The starting design is a nanobody that sits against helices of a CSN8/PSMD8/EIF3K domain-containing protein from Mucor, using all three CDR loops and part of its framework. Every structure and outcome here is computed, not measured in a laboratory.

Target (possibly a single domain): MQKRVKFKSFAYMATEFSVKDYTSANVYYTTLNIVFECCYNENLIKATQRITCLDTNTHEYRFVKQLTKAISSENSLLFFQLYHHNPYPAFRSVMDHYTDRIRIQAIARMRKAYLSASISWVGKWLDITHDNNAVLSELNRLVKPSCIKNVDYERQLVYFSKR

Starting nanobody: QVQLVESGGGLVQAGGSLRLSCVVSGSISSNHLMGWYRQAPGKQRELVAAITSVGRASYVDSVKGRFTISKDNAKKTVYLQMNSLKPEDTADYFCNLLDFDSPGGNVWGQGTQVTVSS

The predicted pose of the binder on its target:
Amino acid sequence: MQKRVKFKSFAYMATEFSVKDYTSANVYYTTLNIVFECCYNENLIKATQRITCLDTNTHEYRFVKQLTKAISSENSLLFFQLYHHNPYPAFRSVMDHYTDRIRIQAIARMRKAYLSASISWVGKWLDITHDNNAVLSELNRLVKPSCIKNVDYERQLVYFSKR
Amino acid sequence: QVQLVESGGGLVQAGGSLRLSCVVSGSISSNHLMGWYRQAPGKQRELVAAITSVGRASYVDSVKGRFTISKDNAKKTVYLQMNSLKPEDTADYFCNLLDFDSPGGNVWGQGTQVTVSS
């Protein structure tokens, strides 16, 4: 299946700088567009502009506000919490386009903070629980081999290269 | 009660520079996004630049390379350095705070006028 989400005219329909339209269908498409800007286009500017112009108190709106928080703060834990408890399958499908980016950011932050970490701790930040081999496989896929110094299999630790 | 006070606007010739300041008073969370918006007469308010709580800046294409957003956490101040100003930059400039951890966390300043003469 192609990665590009098919948004005929509706995702980019003429969105005005207006805060008055909050019908159920309008809320859904407006918030889906924000998810798209955050995760597919990676355009926090556009996402933020739409959030600050639309001040509605719906669970969809609260979700995209928290999603924007997670992405702007590079918070992988919050991102995956939202991923697993999102209001619609379409939102999760768009968020799938960002999972590698948020994981790479999390690994970069761990490399700055730690000389080593347990494999399960790394897995927590990558949303891979109870499968240390899957964590190692994902590390190998997402970062260059030079980023990882070695793995201590007896202690279940990953050692990071500092450069 | 969070309040935003902008300053630094004025009249400047094309090609000139201005530095806008936005001072935040009150208590804000560490999870916020601050931005500068502008509104020209008869036009809708548009986001110009934003800065995250970790200091990452983003810009609209029309100001990239000319404008710089920055923050001083100790002074609770956000700046917009505007260089190579053009007449089309003429607008009211507004500071915005989006506090992700507060239900009423979308706060606007009163604005500061920037006029760029040709």

Numbering is sequential along each chain, not by an antibody scheme. The binder's framework residues Tyr37 and Leu47 meet the target stretch from Ile45 to Thr52, as do Leu33 of CDR1 and Leu98 and Asn106 of CDR3. Binder Asn31, Phe100 and Asp101 gather around target Lys69, while CDR2 spans target Ile45 and Ser72. Each new design is made from, and compared with, the best so far, called the working design. All edits are to the binder.

## Design 1

Problem: Ser58 in CDR2 rests against target Ile45. Summarise the predicted binding consequence of Ser58→Lys.

Solution: Greatly enhanced binding is predicted, and this becomes the working design. Lys58 still meets Ile45, and binder Leu33 gains contact with target Leu44. A side chain longer than serine may cover this hydrophobic patch better, though the contacts hardly explain so large a gain.

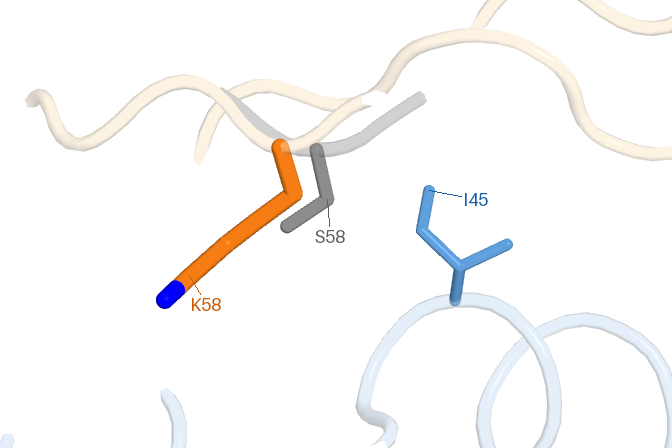
Ser58→Lys beside target Ile45, with the old side chain gray, the new one orange and target residues blue. These views use one predicted model apiece and draw its polar contacts as dashes; the description keeps to bonds found in a majority of the models.

## Design 2

Problem: Thr52 in CDR2 packs against target Ser72. Does predicted binding get worse or better with Thr52→Glu?

Solution: Worse, most likely, so Thr52 stays. Glu52 finds no steady partner, and the binder loses packing at target Leu44, Thr48 and Ser73, despite new CDR3 contacts with target Tyr61 and Lys65. A long, charged side chain probably fits poorly where compact threonine sat.

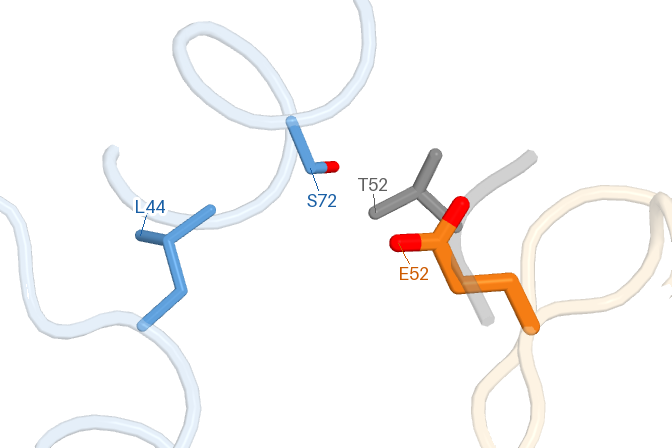
Thr52→Glu with target Leu44 and Ser72.

## Design 3

Problem: Asn31, Lys58 and Leu98 touch target Lys69, Ile45 and Ile51 respectively, while Pro103 has no steady contact. True or false: Asn31→Ala/Lys58→Thr/Leu98→Asp/Pro103→Asp strengthens predicted binding.

Solution: False; predicted binding gets much weaker, and the edits are dropped. The pose shifts. Ala31 keeps Lys69, but Thr58 loses Ile45, Asp98 only grazes target Thr48, and Asp103 stays free. Putting a charge beside hydrophobic Ile51 is a plausible cause, but the four edits cannot be separated.

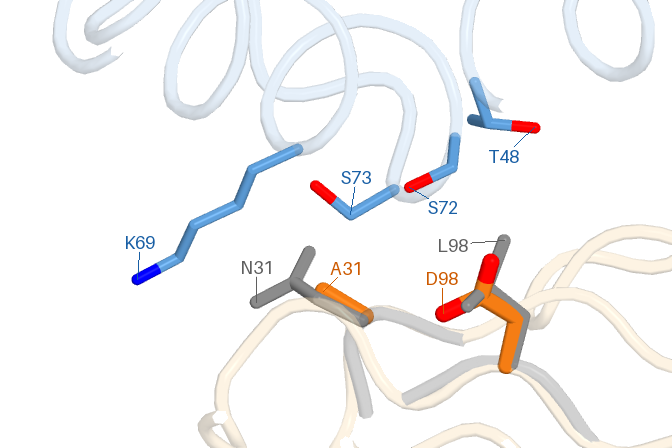
Leu98→Asp and Asn31→Ala with target Thr48, Lys69, Ser72 and Ser73, the old binder laid onto the new pose.

## Design 4

Problem: Asp99 in CDR3 only brushes target Lys65. Indicate whether Asp99→Trp raises, lowers or preserves predicted binding.

Solution: It lowers predicted binding sharply and is discarded. No reliable pose emerges. So faint an original contact does not explain this; perhaps aspartate helps shape the loop that presents its neighbours Leu98 and Phe100.

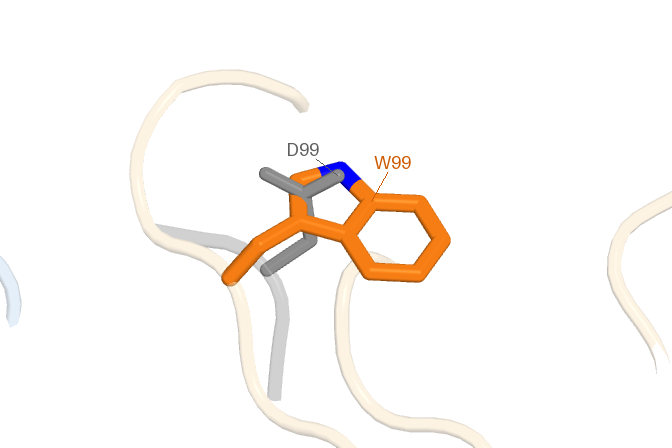
Asp99→Trp, with no target residue close enough to draw.

## Design 5

Problem: Thr52 meets target Ser72, Asp99 skims target Lys65, Phe100 lies across target Lys65, Thr68 and Lys69, and Pro103 has no regular partner. Summarise the predicted effect of Thr52→Val/Asp99→Asn/Phe100→Met/Pro103→Ile.

Solution: Greatly reduced binding is predicted, and the working design stands. The variant cannot be placed with confidence. Losing the aromatic ring may matter, as may reshaping CDR3, but no single edit can be blamed.

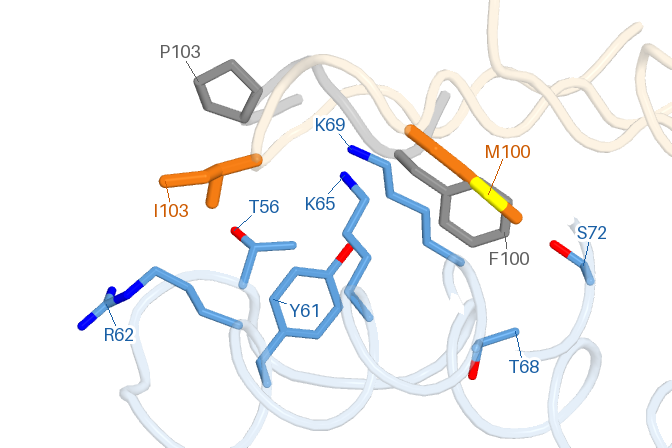
Phe100→Met and Pro103→Ile laid onto the earlier pose, near target Tyr61, Lys65, Thr68 and Lys69.

## Design 6

Problem: Val54 in CDR2 lies against target Ser73 and Glu74, where a helix gives way to a loop. Is binding expected to get worse or better with Val54→Ile?

Solution: Better, most likely, and Ile54 joins the working design. It keeps both contacts, while binder Lys58 gains target Leu44 and binder Arg56 loses its packing against Glu74. The extra carbon probably fills the space more fully while preserving a branched, nonpolar shape.

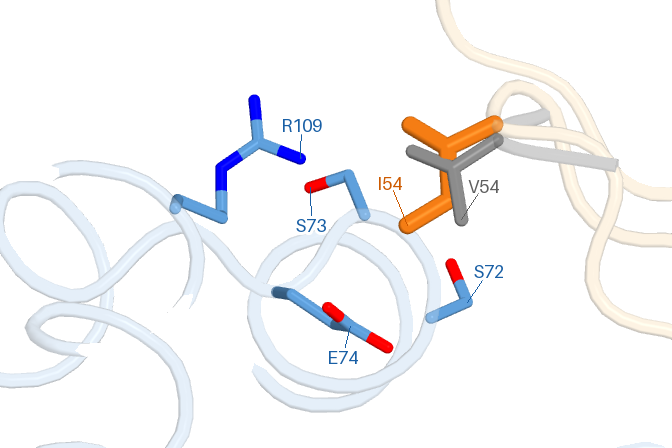
Val54→Ile with target Ser72, Ser73, Glu74 and Arg109.

## Design 7

Problem: Ser102 in CDR3 makes only glancing contact with target Lys65. True or false: Ser102→Val strengthens predicted binding.

Solution: False; predicted binding is essentially unchanged, and serine remains. Val102 hydrogen-bonds to Lys65 through its backbone, as serine did in the starting design. That bond needs no particular side chain, which may explain the indifference.

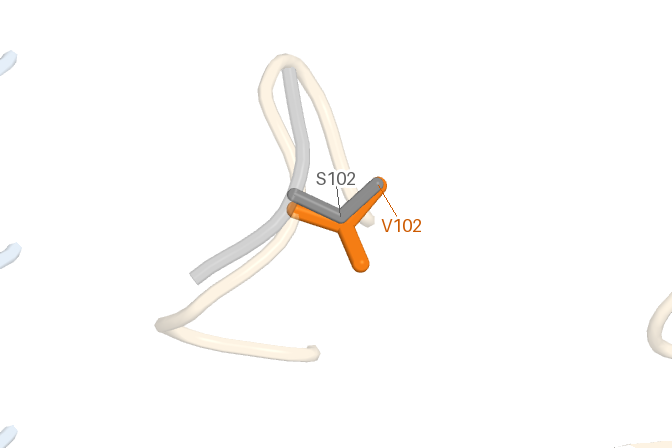
Ser102→Val, with no target residue near enough to show.

## Design 8

Problem: Ser30 in CDR1 has no steady contact with the target. Indicate whether Ser30→Arg raises, lowers or preserves predicted binding.

Solution: It roughly preserves predicted binding and is not adopted. Arg30 finds no partner either, so the added length and charge presumably sit in solvent.

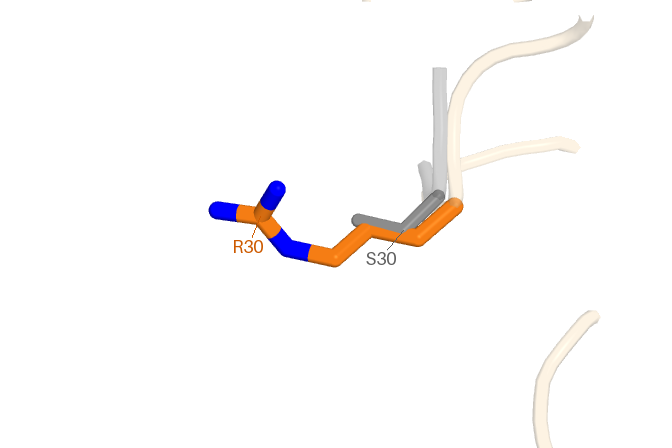
Ser30→Arg, with no target residue within drawing range.

## Design 9

Problem: Phe100 covers target Lys65, Thr68 and Lys69 and makes a backbone hydrogen bond with target Gln66. Summarise the predicted consequence of Phe100→Glu.

Solution: Greatly reduced binding is predicted, with no dependable pose, so Phe100 stays. Two nearby lysines might seem to invite an acid, but lysine also has a long hydrocarbon stem. A broad ring probably covers those stems in a way that neither glutamate nor the methionine of design 5 can.

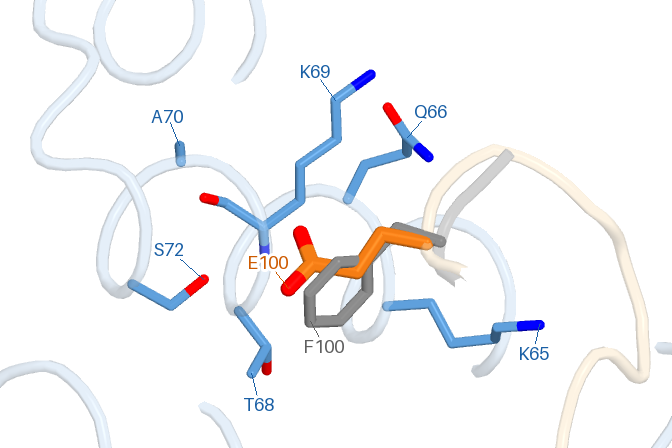
Phe100→Glu laid onto the earlier pose, with target Lys65, Gln66, Thr68 and Lys69.

## Design 10

Problem: Ile54 packs against target Ser73 and Glu74. Does predicted binding get worse or better with Ile54→Gln?

Solution: Worse, most likely, and isoleucine is retained. Gln54 has no lasting contact. Binder Arg56 trades its salt bridge with Glu74 for a hydrogen bond to the target Ser72 backbone, and binder Thr52 loses Ser72. Although the target is polar here, branched nonpolar side chains seem to seat CDR2 better.

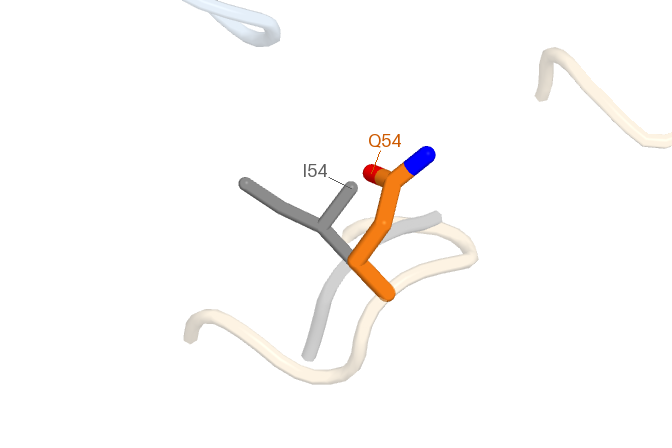
Ile54→Gln, with the old binder laid onto the new pose and no target residue close enough to draw.

## Design 11

Problem: Asn31 in CDR1 leans on target Lys69. True or false: Asn31→Ser strengthens predicted binding.

Solution: False; predicted binding stays about the same, as does the working design. Ser31 still touches Lys69, as alanine did in design 3, suggesting that this contact does not need the amide.

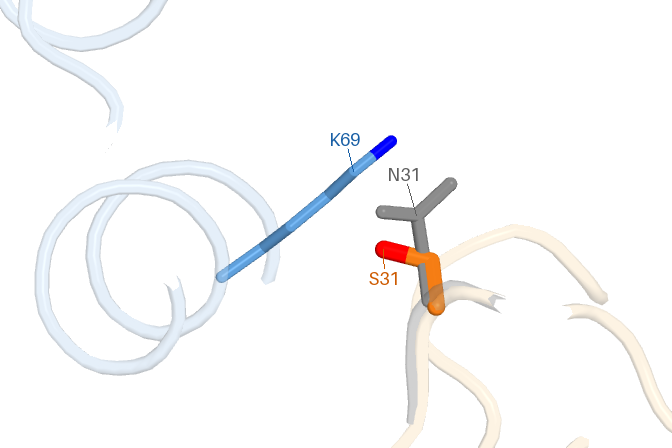
Asn31→Ser beside target Lys69.

## Design 12

Problem: In the working design, Leu98 lightly touches target Thr48, Ile51 and Lys65. Indicate whether Leu98→Ser raises, lowers or preserves predicted binding.

Solution: It lowers predicted binding greatly and is rejected. No trustworthy pose remains. Despite its light contacts, leucine probably fills a space between two target helices that small, polar serine leaves empty.

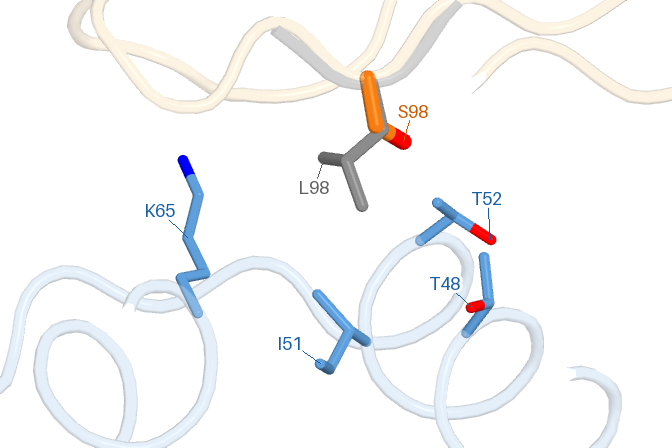
Leu98→Ser laid onto the earlier pose, with target Thr48, Ile51, Thr52 and Lys65.

## Design 13

Problem: Leu33 touches target Leu44, Lys58 touches target Leu44 and Ile45, and neither His32 nor Gly104 has a steady contact. Summarise the predicted effect of His32→Tyr/Leu33→Ile/Lys58→Asn/Gly104→Asp.

Solution: Enhanced binding is predicted, and all four edits enter the working design. Ile33 reaches target Leu44, Thr48 and Ser72. Asn58 keeps both of lysine's contacts, so these need no positive charge. Tyr32 and Asp104 remain unpartnered, and binder Phe100 loses its backbone bond to target Gln66. The wider packing at position 33 could help, but this design alone cannot assign credit.

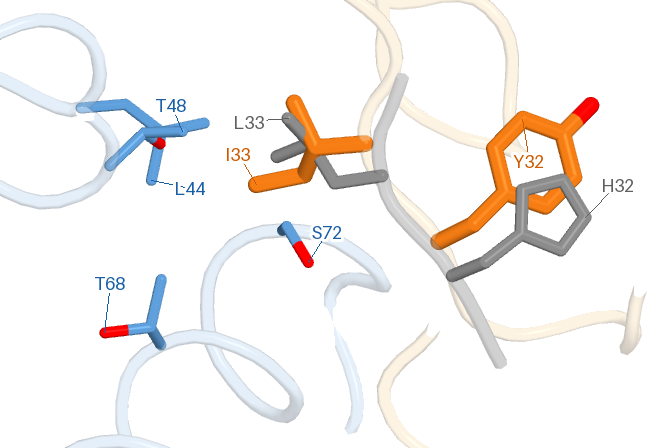
Leu33→Ile and His32→Tyr with target Leu44, Thr48, Thr68 and Ser72.

## Design 14

Problem: Asp101 in CDR3 forms a salt bridge with target Lys69. Is binding expected to get worse or better with Asp101→Tyr?

Solution: Much worse, most likely, so Asp101 stays. The variant has no well-defined pose. Tyrosine removes the negative charge and adds bulk, and the result suggests that the salt bridge helps anchor CDR3.

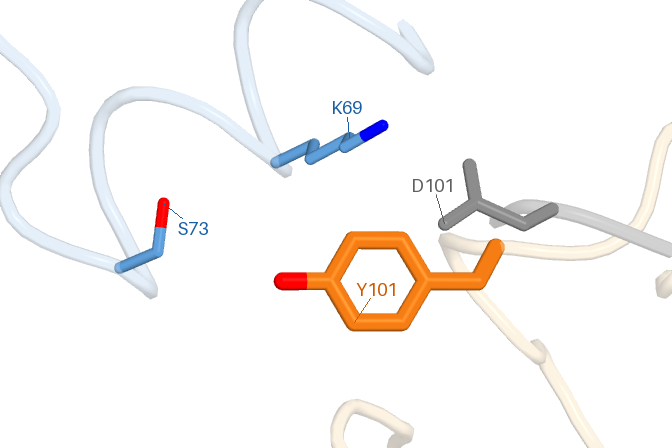
Asp101→Tyr with target Lys69 and Ser73.

## Design 15

Problem: Asn96 at the base of CDR3 just reaches target Thr52. True or false: Asn96→Tyr strengthens predicted binding.

Solution: False; predicted binding gets weaker, and the edit is set aside. Tyr96 packs against target Thr48 and Thr52, and binder Ser102 gains a backbone bond to target Lys65. However, binder Ile33 loses Thr48, Tyr37 loses its hydrogen bond to Thr52, and Asn58 loses target Leu44. The ring seems to win its contacts by displacing better ones.

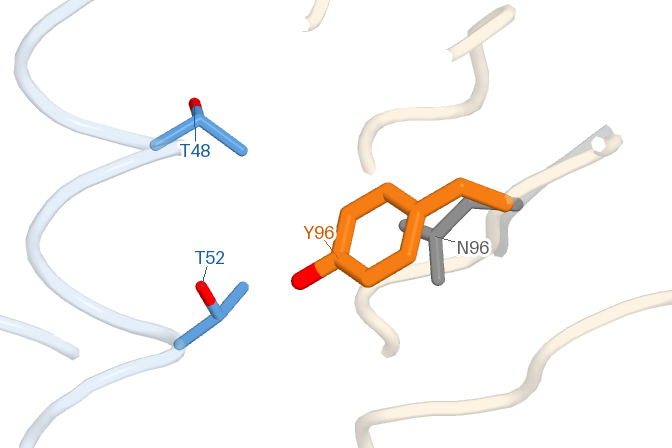
Asn96→Tyr with target Thr48 and Thr52.

## Design 16

Problem: Leu98 now packs against target Ile51 and Thr52. Indicate whether Leu98→Met raises, lowers or preserves predicted binding.

Solution: It lowers predicted binding steeply, and leucine is kept. No credible pose is found. Methionine is nonpolar and similar in size, but unbranched and more flexible. Together with the serine result, this suggests that the site needs leucine's shape as well as its hydrophobicity.

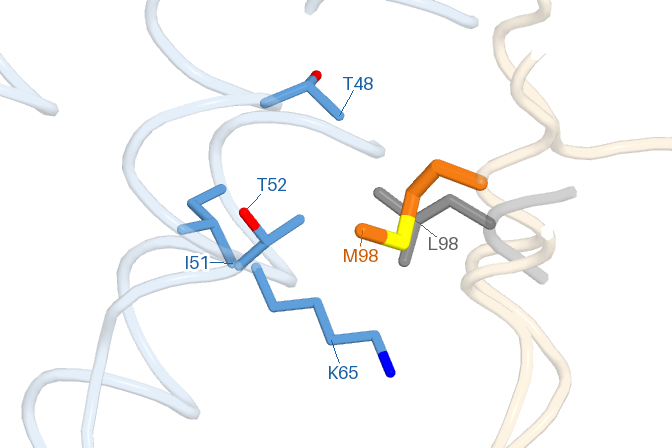
Leu98→Met with target Thr48, Ile51, Thr52 and Lys65.

## Design 17

Problem: Ile33 contacts target Leu44, Thr48 and Ser72. Summarise the predicted consequence of Ile33→Leu.

Solution: Reduced binding is predicted, so Ile33 remains. Leu33 holds Leu44 and Thr48 but misses Ser72. Reversing this one edit from design 13 supports a share of that gain for isoleucine, whose branch near the backbone probably lets it touch both helices.

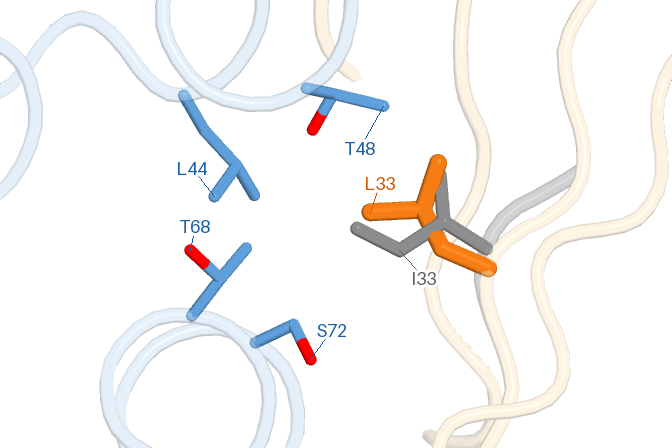
Ile33→Leu with target Leu44, Thr48, Thr68 and Ser72.

## Design 18

Problem: Thr52 meets target Ser72, Ile54 meets target Ser73 and Glu74, Tyr59 grazes target Ile45, and Leu98 meets target Ile51 and Thr52. Does predicted binding get worse or better with Thr52→Asn/Ile54→Arg/Tyr59→Leu/Leu98→Ser?

Solution: Much worse, most likely, and none of the edits is kept. The pose is too uncertain to read. Leu98→Ser alone had a similar effect in design 12 and could suffice here, so little can be concluded about the other three.

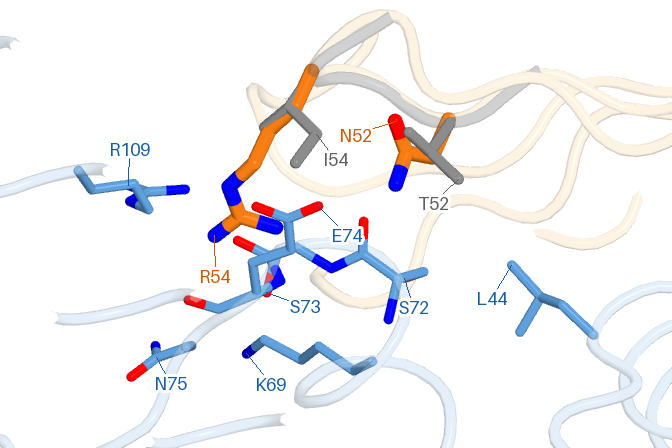
Ile54→Arg and Thr52→Asn laid onto the earlier pose, near target Ser72, Ser73, Glu74 and Arg109.

## What this target wants

The best overall is design 13, which differs from the start by His32→Tyr/Leu33→Ile/Val54→Ile/Ser58→Asn/Gly104→Asp. Its interface is modelled with confidence, and it is predicted to bind far better than the starting nanobody.

Final nanobody: QVQLVESGGGLVQAGGSLRLSCVVSGSISSNYIMGWYRQAPGKQRELVAAITSIGRANYVDSVKGRFTISKDNAKKTVYLQMNSLKPEDTADYFCNLLDFDSPDGNVWGQGTQVTVSS

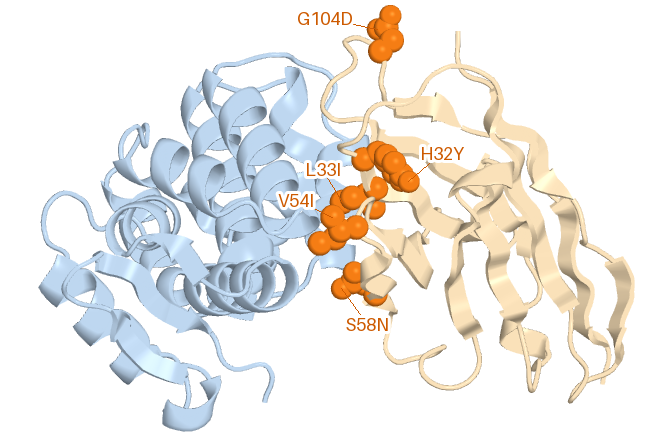
The final complex, with the target pale blue, the binder pale orange and side chains that differ from the start as orange spheres.

In the binder's CDR3, the predictions favor leucine at 98 against target Ile51 and Thr52, an aromatic ring at 100 across target Lys65, Thr68 and Lys69, and an acid at 101 to pair with Lys69. They also favor leaving Asp99 in place, although it has little contact.

Elsewhere on the binder, they favor isoleucine at 33 to bridge target Leu44, Thr48 and Ser72, compact threonine at 52 against Ser72, and isoleucine at 54 against target Ser73 and Glu74, with binder Arg56 pairing with Glu74. Lysine and asparagine at 58 both cover target Leu44 and Ile45. Binder Tyr37, Leu47 and Asn106 also hold the target between Ile45 and Thr52, but were never varied.

The single edits at binder positions 30, 31 and 102 make little predicted difference. The predictions argue against bulky rings at 96, 99 or 101, glutamate at 52 or 100, a long polar side chain at 54, and even a mild replacement for Leu98.